# Antibody variants against an HPt domain protein

The target is an HPt (histidine-containing phosphotransfer) domain-containing protein from Pseudomonadota.

Target sequence: MSDPVLNLDKLNAWRQMDPEGGAGFIKKLITIYLSSAPAFQIRIEHAIQAADSDALVRAAHTFKSSASNIGAELLADICRQLEEYGDKNQLSEATELLVEMQNESQRVITALKELLEEC

Starting antibody Fv, numbered sequentially along each chain: VH: QVQLVQSGAEVKKPGASVKVSCKASGYTFRYIPMHWVRQAPGQGLEWMGRIYPRSGYTKYAPRLQDRVTMTRDTSTSTVYMELSSLRSEDTAVYYCARLNVLPAGTDKYEDYWGQGTTVTVSS VL: DVVMTQSPLSLPVTLGQPASISCKSSQSLLGSRGNADLNWFQQRPGQSPRRLIYKVSNRDSGVPDRFSGSGSGTDFTLKISRVEAEDVGVYYCMQDSRSPITFGQGTRLEIK

Backbone model:
Amino acid sequence: MSDPVLNLDKLNAWRQMDPEGGAGFIKKLITIYLSSAPAFQIRIEHAIQAADSDALVRAAHTFKSSASNIGAELLADICRQLEEYGDKNQLSEATELLVEMQNESQRVITALKELLEEC
Amino acid sequence: QVQLVQSGAEVKKPGASVKVSCKASGYTFRYIPMHWVRQAPGQGLEWMGRIYPRSGYTKYAPRLQDRVTMTRDTSTSTVYMELSSLRSEDTAVYYCARLNVLPAGTDKYEDYWGQGTTVTVSS
Amino acid sequence: DVVMTQSPLSLPVTLGQPASISCKSSQSLLGSRGNADLNWFQQRPGQSPRRLIYKVSNRDSGVPDRFSGSGSGTDFTLKISRVEAEDVGVYYCMQDSRSPITFGQGTRLEIK
Repeated sequence: MSDPVLNLDKLNAWRQMDPEGGAGFIKKLITIYLSSAPAFQIRIEHAIQAADSDALVRAAHTFKSSASNIGAELLADICRQLEEYGDKNQLSEATELLVEMQNESQRVITALKELLEEC
Repeated sequence: QVQLVQSGAEVKKPGASVKVSCKASGYTFRYIPMHWVRQAPGQGLEWMGRIYPRSGYTKYAPRLQDRVTMTRDTSTSTVYMELSSLRSEDTAVYYCARLNVLPAGTDKYEDYWGQGTTVTVSS
Repeated sequence: DVVMTQSPLSLPVTLGQPASISCKSSQSLLGSRGNADLNWFQQRPGQSPRRLIYKVSNRDSGVPDRFSGSGSGTDFTLKISRVEAEDVGVYYCMQDSRSPITFGQGTRLEIK
């Protein structure tokens, strides 16, 4: 079974909002995501390492929003779980999930770079 | 639609092991943790543990950690729960469940439970 | 482990009357942002459990508004404003604020 990395329906909806009818808007969104996602990921990692639940909640919330906007819904759900674990001060559970977040973030980056080259 | 389909009922003798399967469909299996919860006859619910299917990472209830093993097969989207050294008090209905997953942009839970697997341990 | 203690364990109620179920935790369930991950589940006869309430007071999707949750810290309450025949079953509180997840013993609601 192949798991989708990106919600193509959501990406197509963003394309439809482009006043020029092309890929300009979605290309801009992808470029913004690619430039910021590593920093968001690092903030989550640092919050867990520092055992800082409040920082984890904030960092996970931001990365969740960014992932959701680009159609990376699995990554957004992982970030939602990290946000929940931060809010519950369950940092050992957050540490367990960190590897899954890192792996899915890489899948999203790879998929978006491929999409960007096709534009 | 999400479905969790469990293997059939089992009858075991004390000291044996049981392995219950839970086949998932209708969602992305690898990234969403699967929980196991059991319910002895006339008793309440007991959380047994969870597994993250992609990594295989598990967390078990401390009371059961010496006897429970959870595994998965991502190619068939199936999770397994094995309980060893069975005792009569392990007689229960065993549920797999997808708990605490909220869709992006919502604050509501979407829980899905398997149909339950009855395990009877008798001398 | 956090022990969740429900009372009463058996609750006979006249149709149309209110019902109230108490759940107490052995430790505070408050998280870093003051939220408790205290949930209420309903299990109708012969069915899998169904979430009614999450994070103390939020109704899950499709749950009638006659169900409400309240509480803080260690003391939590599920209320049914007017009991209906379909409300028969066992009600469990469950906490996921502290590892491991633990449930209350259950409260069996019956129609008198």

All structures and changes in binding described here are computed predictions that no measurement has confirmed.

## Trial 1: VH arginine 50 to tyrosine and arginine 54 to histidine

Is binding to the target preserved with VH Tyr50 and His54? No, it is predicted to be reduced. Neither this variant nor the starting design can be placed reliably on the target, so contacts cannot explain the loss. The starting design remains the template, the best design so far, on which the next trial builds.

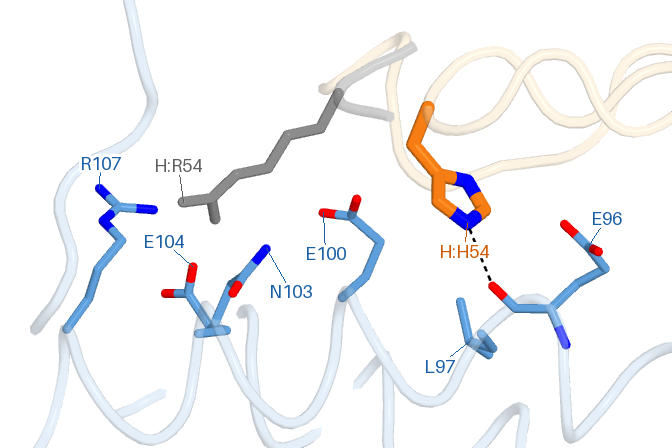
VH arginine 54 to histidine, with the old side chain gray, the new one orange, and target residues including Glu100, Glu104 and Arg107 blue. Throughout, dashed lines are the polar contacts of just the one model drawn; the discussion ignores those that don't recur across predictions.

## Trial 2: VH serine 55 to leucine and VL arginine 33 to tyrosine

What's the verdict on VH Leu55 with VL Tyr33? Unfavourable, with weaker predicted binding. Both replacements make their loops less polar, but the binding arrangement is still uncertain and their effects cannot be separated here. Neither is kept.

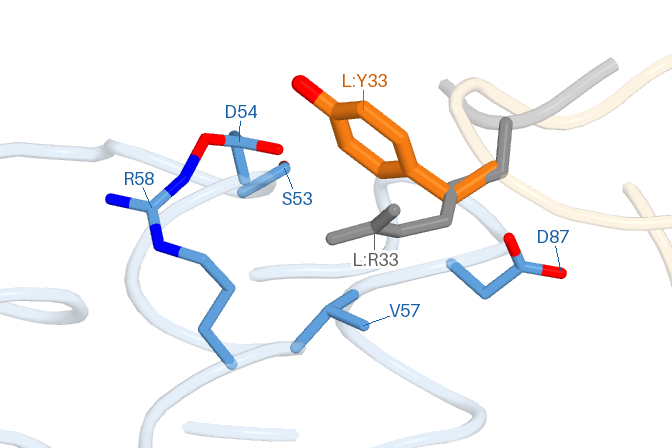
VL arginine 33 to tyrosine, with target Ser53, Asp54, Val57, Arg58 and Asp87.

## Trial 3: VL arginine 33 to tyrosine

Is VL Tyr33 alone better, worse or the same as the template for binding? Worse, by prediction, so the arginine stays. Losing a positive charge may be costly against this acidic target, though there is no dependable structure to support that inference.

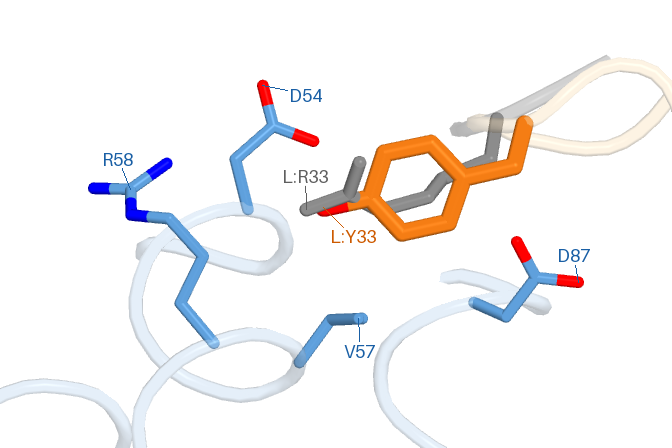
VL arginine 33 to tyrosine, with target Asp54, Val57, Arg58 and Asp87.

## Trial 4: VH proline 33 to threonine and VL serine 97 to aspartate

What do VH Thr33 and VL Asp97 do to the interaction? They are predicted to loosen it and are dropped. One removes a backbone constraint from CDR-H1, and the other adds negative charge to CDR-L3. With the antibody's placement unresolved, either or both could be responsible.

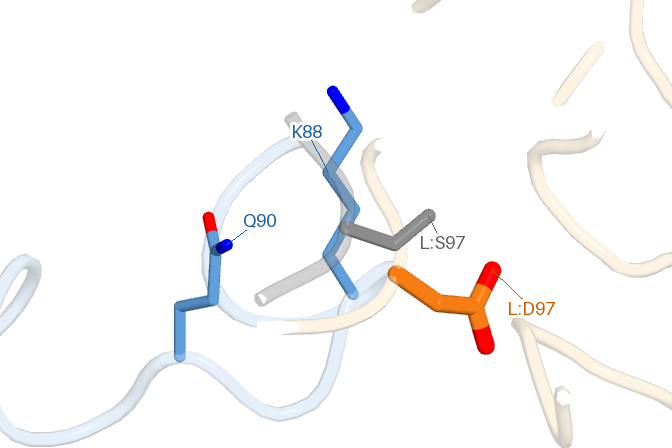
VL serine 97 to aspartate, with target Lys88 and Gln90.

## Trial 5: VL arginine 33 to aspartate

Is the interaction likely to be reinforced by VL Asp33? No, it is expected to be undermined, and the template stands. No contacts can be trusted here, but both an aromatic and an acidic side chain fall short of arginine, suggesting that its charge or reach matters.

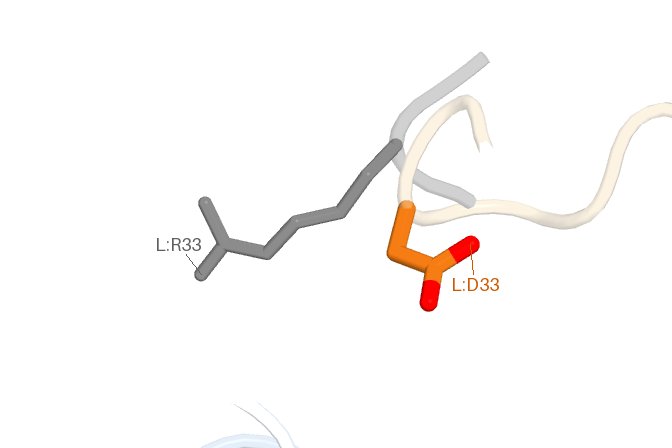
VL arginine 33 to aspartate, with the old binder laid onto the new pose and no target residue near enough to draw.

## Trial 6: VL serine 97 to tryptophan

Is binding preserved in the VL Trp97 variant? No, modelled binding is reduced, so serine stays. A bulky ring may fit poorly at this CDR-L3 position, but the complex is too uncertain to show a cause.

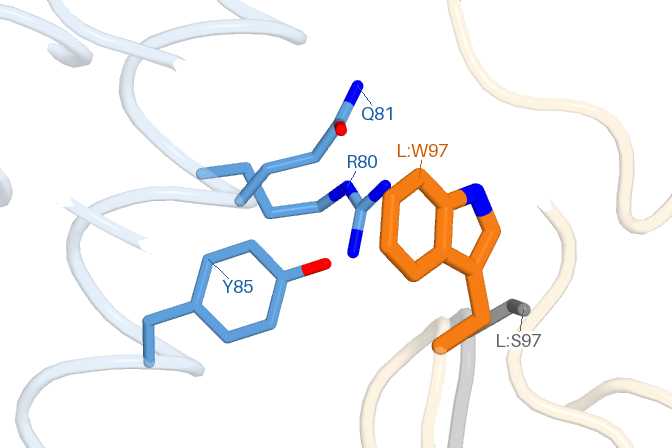
VL serine 97 to tryptophan, with the old binder laid onto the new pose beside target Arg80, Gln81 and Tyr85.

## Trial 7: VH arginine 50 to isoleucine

What's the verdict on VH Ile50? Unfavourable: computed binding weakens, and arginine is retained. A long, positive side chain in CDR-H2 gives way to a shorter hydrophobic one. The lost charge may matter, although neither structure is reliable enough to identify a partner.

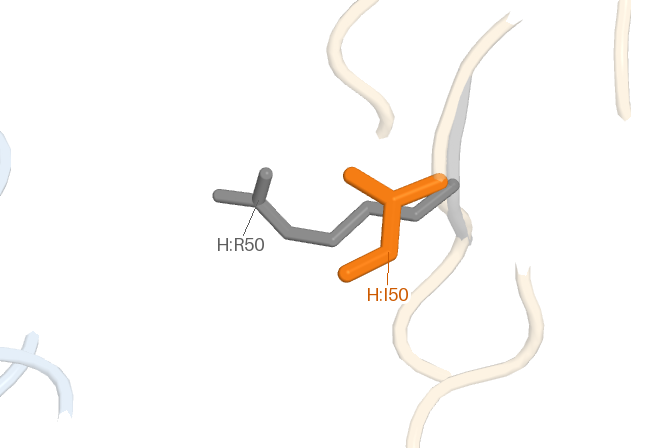
VH arginine 50 to isoleucine, with the old binder laid onto the new pose and no target residue within drawing range.

## Trial 8: VH isoleucine 32 to aspartate

Is the VH Asp32 variant better, worse or the same as the template? Far better in predicted binding, and it becomes the template.

With isoleucine, the antibody has no well-defined position on the target. With aspartate it has one, and the new CDR-H1 side chain forms a salt bridge with target Arg80, despite lying near the like-charged target Asp77. A small polar residue probably suits this charged helical surface better than a hydrophobic one, and the salt bridge may help set the orientation.

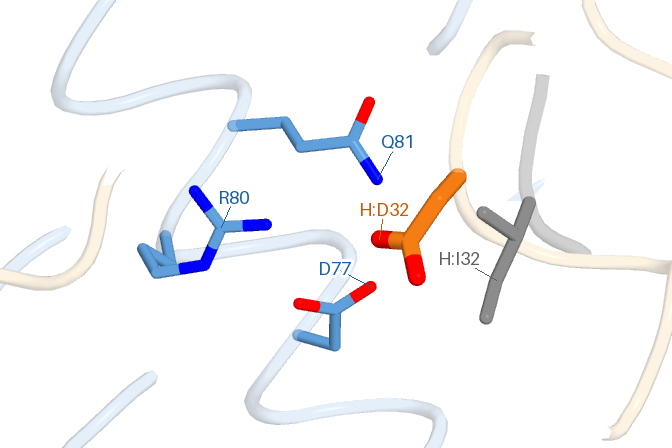
VH isoleucine 32 to aspartate, with target Asp77, Arg80 and Gln81.

## Trial 9: VL aspartate 37 to glycine

What does VL Gly37 do to the interaction? It loosens the modelled interaction and is not kept.

VL Asp37 rests against target Lys88 and forms a salt bridge with it, whereas glycine only grazes that lysine. The antibody also shifts: VH Arg50 gains a salt bridge with target Glu93, while VH Thr28 and Tyr52 lose hydrogen bonds to target Asp3 and Gln81, respectively. The pairing with Lys88 seems worth more than relief from the like charge of nearby target Glu84.

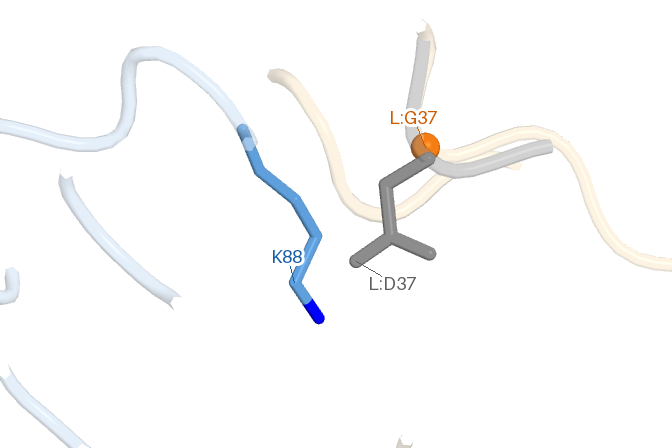
VL aspartate 37 to glycine beside target Lys88, with the old binder laid onto the new pose.

## Trial 10: VH threonine 28 to methionine and VL lysine 55 to asparagine

Are VH Met28 and VL Asn55 likely to reinforce the interaction? No, they are predicted to undermine it severely, and both are dropped.

In the template, VH Thr28 hydrogen-bonds to target Asp3, and VL Lys55 forms a salt bridge with target Glu84. Methionine lacks the hydroxyl, asparagine lacks the charge, and the variant can no longer be positioned with confidence. Either loss could contribute.

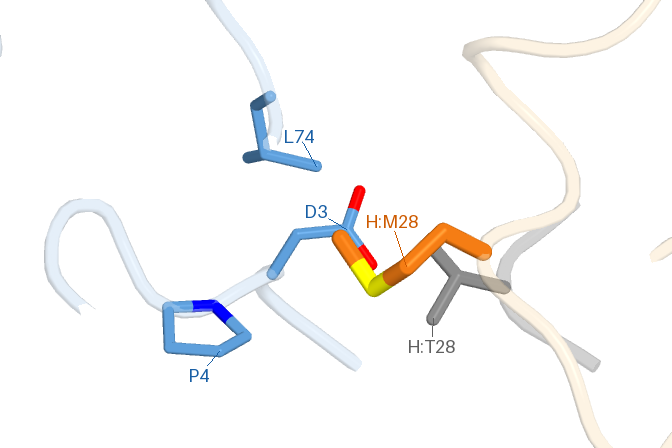
VH threonine 28 to methionine, with the variant laid onto the earlier design's pose beside target Asp3, Pro4 and Leu74.

## Trial 11: VL serine 32 to glycine

Is binding preserved in the VL Gly32 variant? No, it is predicted to fall, leaving the template unchanged.

VL Ser32 hydrogen-bonds to target Asp87, including a link between their backbones. Glycine merely brushes target Asp87, Lys88 and Asn89. Neighbouring VL Arg33 gains salt bridges with target Asp54 and Asp87, apparently too little to compensate. Glycine's flexibility may also make CDR-L1 harder to hold in place.

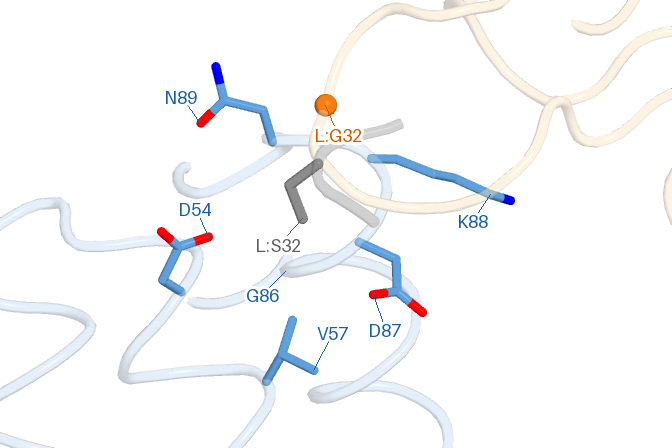
VL serine 32 to glycine, with target residues including Asp54, Asp87, Lys88 and Asn89.

## Trial 12: VL glycine 31 to leucine and serine 32 to isoleucine

What's the verdict on VL Leu31 with Ile32? Favourable: predicted binding improves, and both join the template.

VL Gly31 scarcely reaches target Asp87, but leucine lies against both Asp87 and Lys88. VL Ile32 lacks serine's hydroxyl, yet still hydrogen-bonds to target Asp87 through its backbone and adds packing there. Elsewhere, VL Arg33 gains contact with target Glu83 and a salt bridge with Asp87, while VH Asp32 gains a hydrogen bond to target Gln81. The larger side chains plausibly seat CDR-L1 more snugly against the helix end, though neither earns the credit alone.

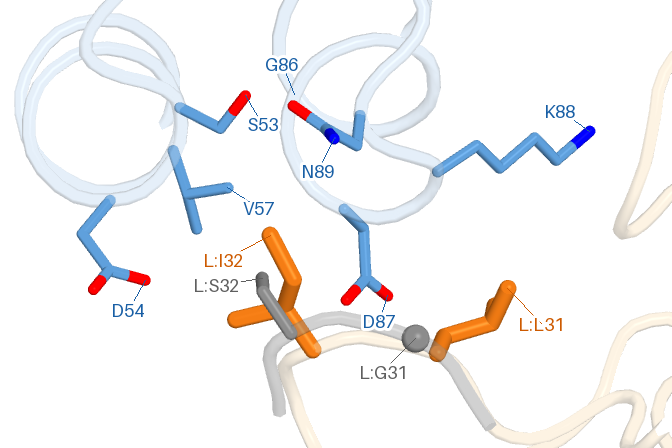
VL glycine 31 to leucine and serine 32 to isoleucine, with target residues including Val57, Asp87 and Lys88.

## Trial 13: VH leucine 102 to glutamate and VL leucine 31 to tyrosine

Is the variant with VH Glu102 and VL Tyr31 better, worse or the same? Worse in computed binding, so both leucines stay.

VH Leu102 has no lasting target contact, and glutamate only skims target Arg80, forming no salt bridge. VL Tyr31 covers the same target residues as leucine, Asp87 and Lys88. However, VH Arg30 loses its salt bridge with target Asp3, VL Ile32 loses a hydrogen bond to target Asp87, and VL Arg33 no longer presses against target Glu83. The cost may therefore be indirect, from either replacement.

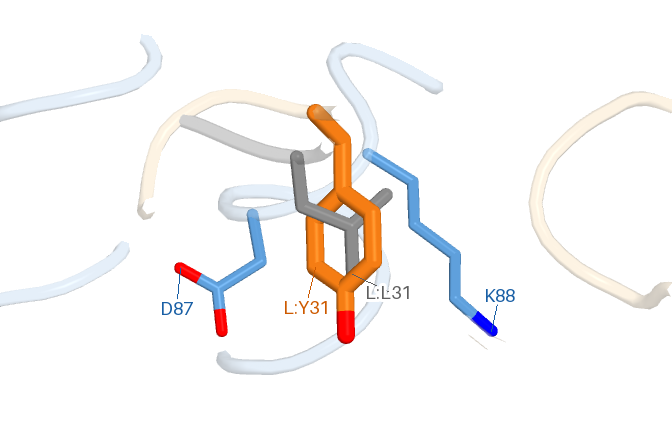
VL leucine 31 to tyrosine, with target Asp87 and Lys88.

## Trial 14: VH tyrosine 57 to isoleucine and alanine 104 to proline

What do VH Ile57 and Pro104 do to the interaction? They are predicted to tighten it, and both are carried forward.

VH Ile57 sits against target Glu96, as the tyrosine does. VH Pro104 lightly touches target Glu73, where alanine has no steady contact. Meanwhile, VH Asp32 loses its salt bridge with target Arg80 and its hydrogen bond to Gln81, and VH Tyr52 loses packing against target Tyr85. These contacts do not explain the gain. Proline may stiffen CDR-H3 usefully, but it is not tested alone.

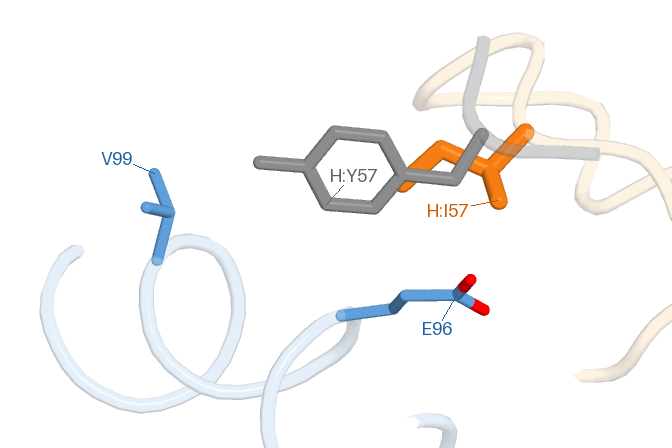
VH tyrosine 57 to isoleucine, with target Glu96 and Val99.

## Trial 15: VH threonine 28 to phenylalanine and VL serine 97 to threonine

Is the interaction likely to be reinforced by VH Phe28 and VL Thr97? No, it is expected to be greatly weakened, and neither is kept.

VH Thr28 nestles against target Met1 and Ser2 and hydrogen-bonds to Asp3, whereas phenylalanine holds no stable contact. VL residue 97 goes from glancing contact with target Lys88 and Gln90 to a backbone hydrogen bond with Gln90, and VH Asp32 regains its salt bridge with target Arg80. Losing threonine's hold on the target's N-terminus plausibly outweighs these gains, although the VL replacement may share the blame.

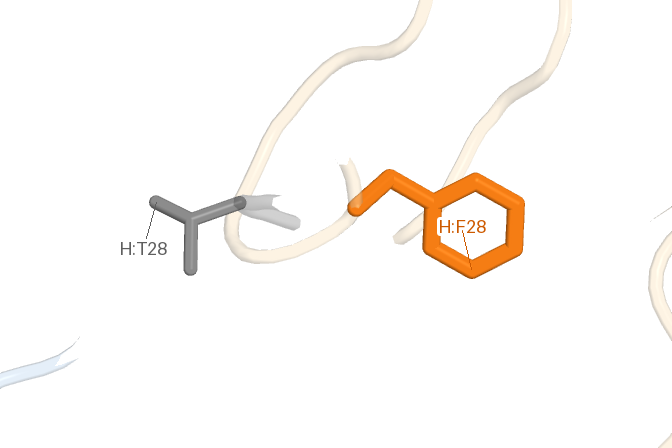
VH threonine 28 to phenylalanine, with the old binder laid onto the new pose and no target residue close enough to show.

## What the target wants from a binder

The best design overall comes from trial 14 and is predicted to bind far better than the start. It carries VH Asp32, Ile57 and Pro104 with VL Leu31 and Ile32.

Its sequence: VH: QVQLVQSGAEVKKPGASVKVSCKASGYTFRYDPMHWVRQAPGQGLEWMGRIYPRSGITKYAPRLQDRVTMTRDTSTSTVYMELSSLRSEDTAVYYCARLNVLPPGTDKYEDYWGQGTTVTVSS VL: DVVMTQSPLSLPVTLGQPASISCKSSQSLLLIRGNADLNWFQQRPGQSPRRLIYKVSNRDSGVPDRFSGSGSGTDFTLKISRVEAEDVGVYYCMQDSRSPITFGQGTRLEIK

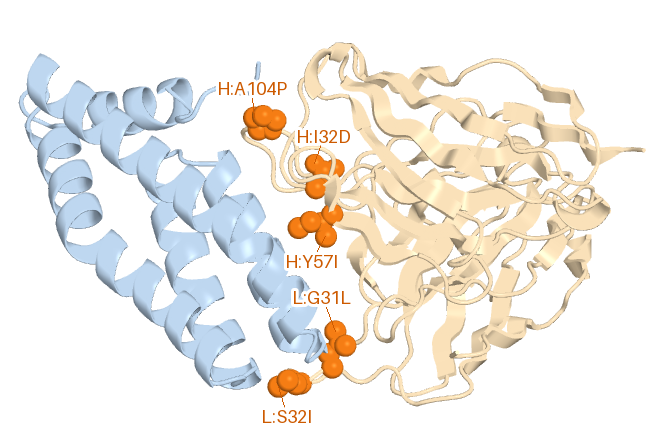
The whole final complex, with the target pale blue, the binder pale orange and side chains that differ from the start as orange spheres.

On this largely acidic, helical surface, the predictions favour matching charges locally. VH Arg30, Arg50 and Lys59 pair with target Asp3, Glu96 and Glu93, respectively, and VL Arg33 with target Glu83 and Asp87. Target Lys88 takes acidic partners, VL Asp37 and Asp96. At VH 32, aspartate is strongly preferred to isoleucine, although the best design lacks its salt bridge, so that bond is probably not the whole reason.

The modelled interface also uses hydroxyl groups: VH Thr28 bonds to target Asp3, VH Tyr31 to target Glu104, VH Tyr52 to target Gln81 and Tyr85, and VH Tyr109 to target Arg80. Branched hydrophobic residues at VL 31 and 32 are favoured together around target Asp87 and Lys88. VH Ile57 and Pro104 are likewise supported only as a pair.

The predictions argue against glycine at VL 32 or 37, tryptophan at VL 97, and giving up arginine at VL 33 or VH 50. Large hydrophobic residues at VH 28 also look risky, though each is tested only alongside another replacement.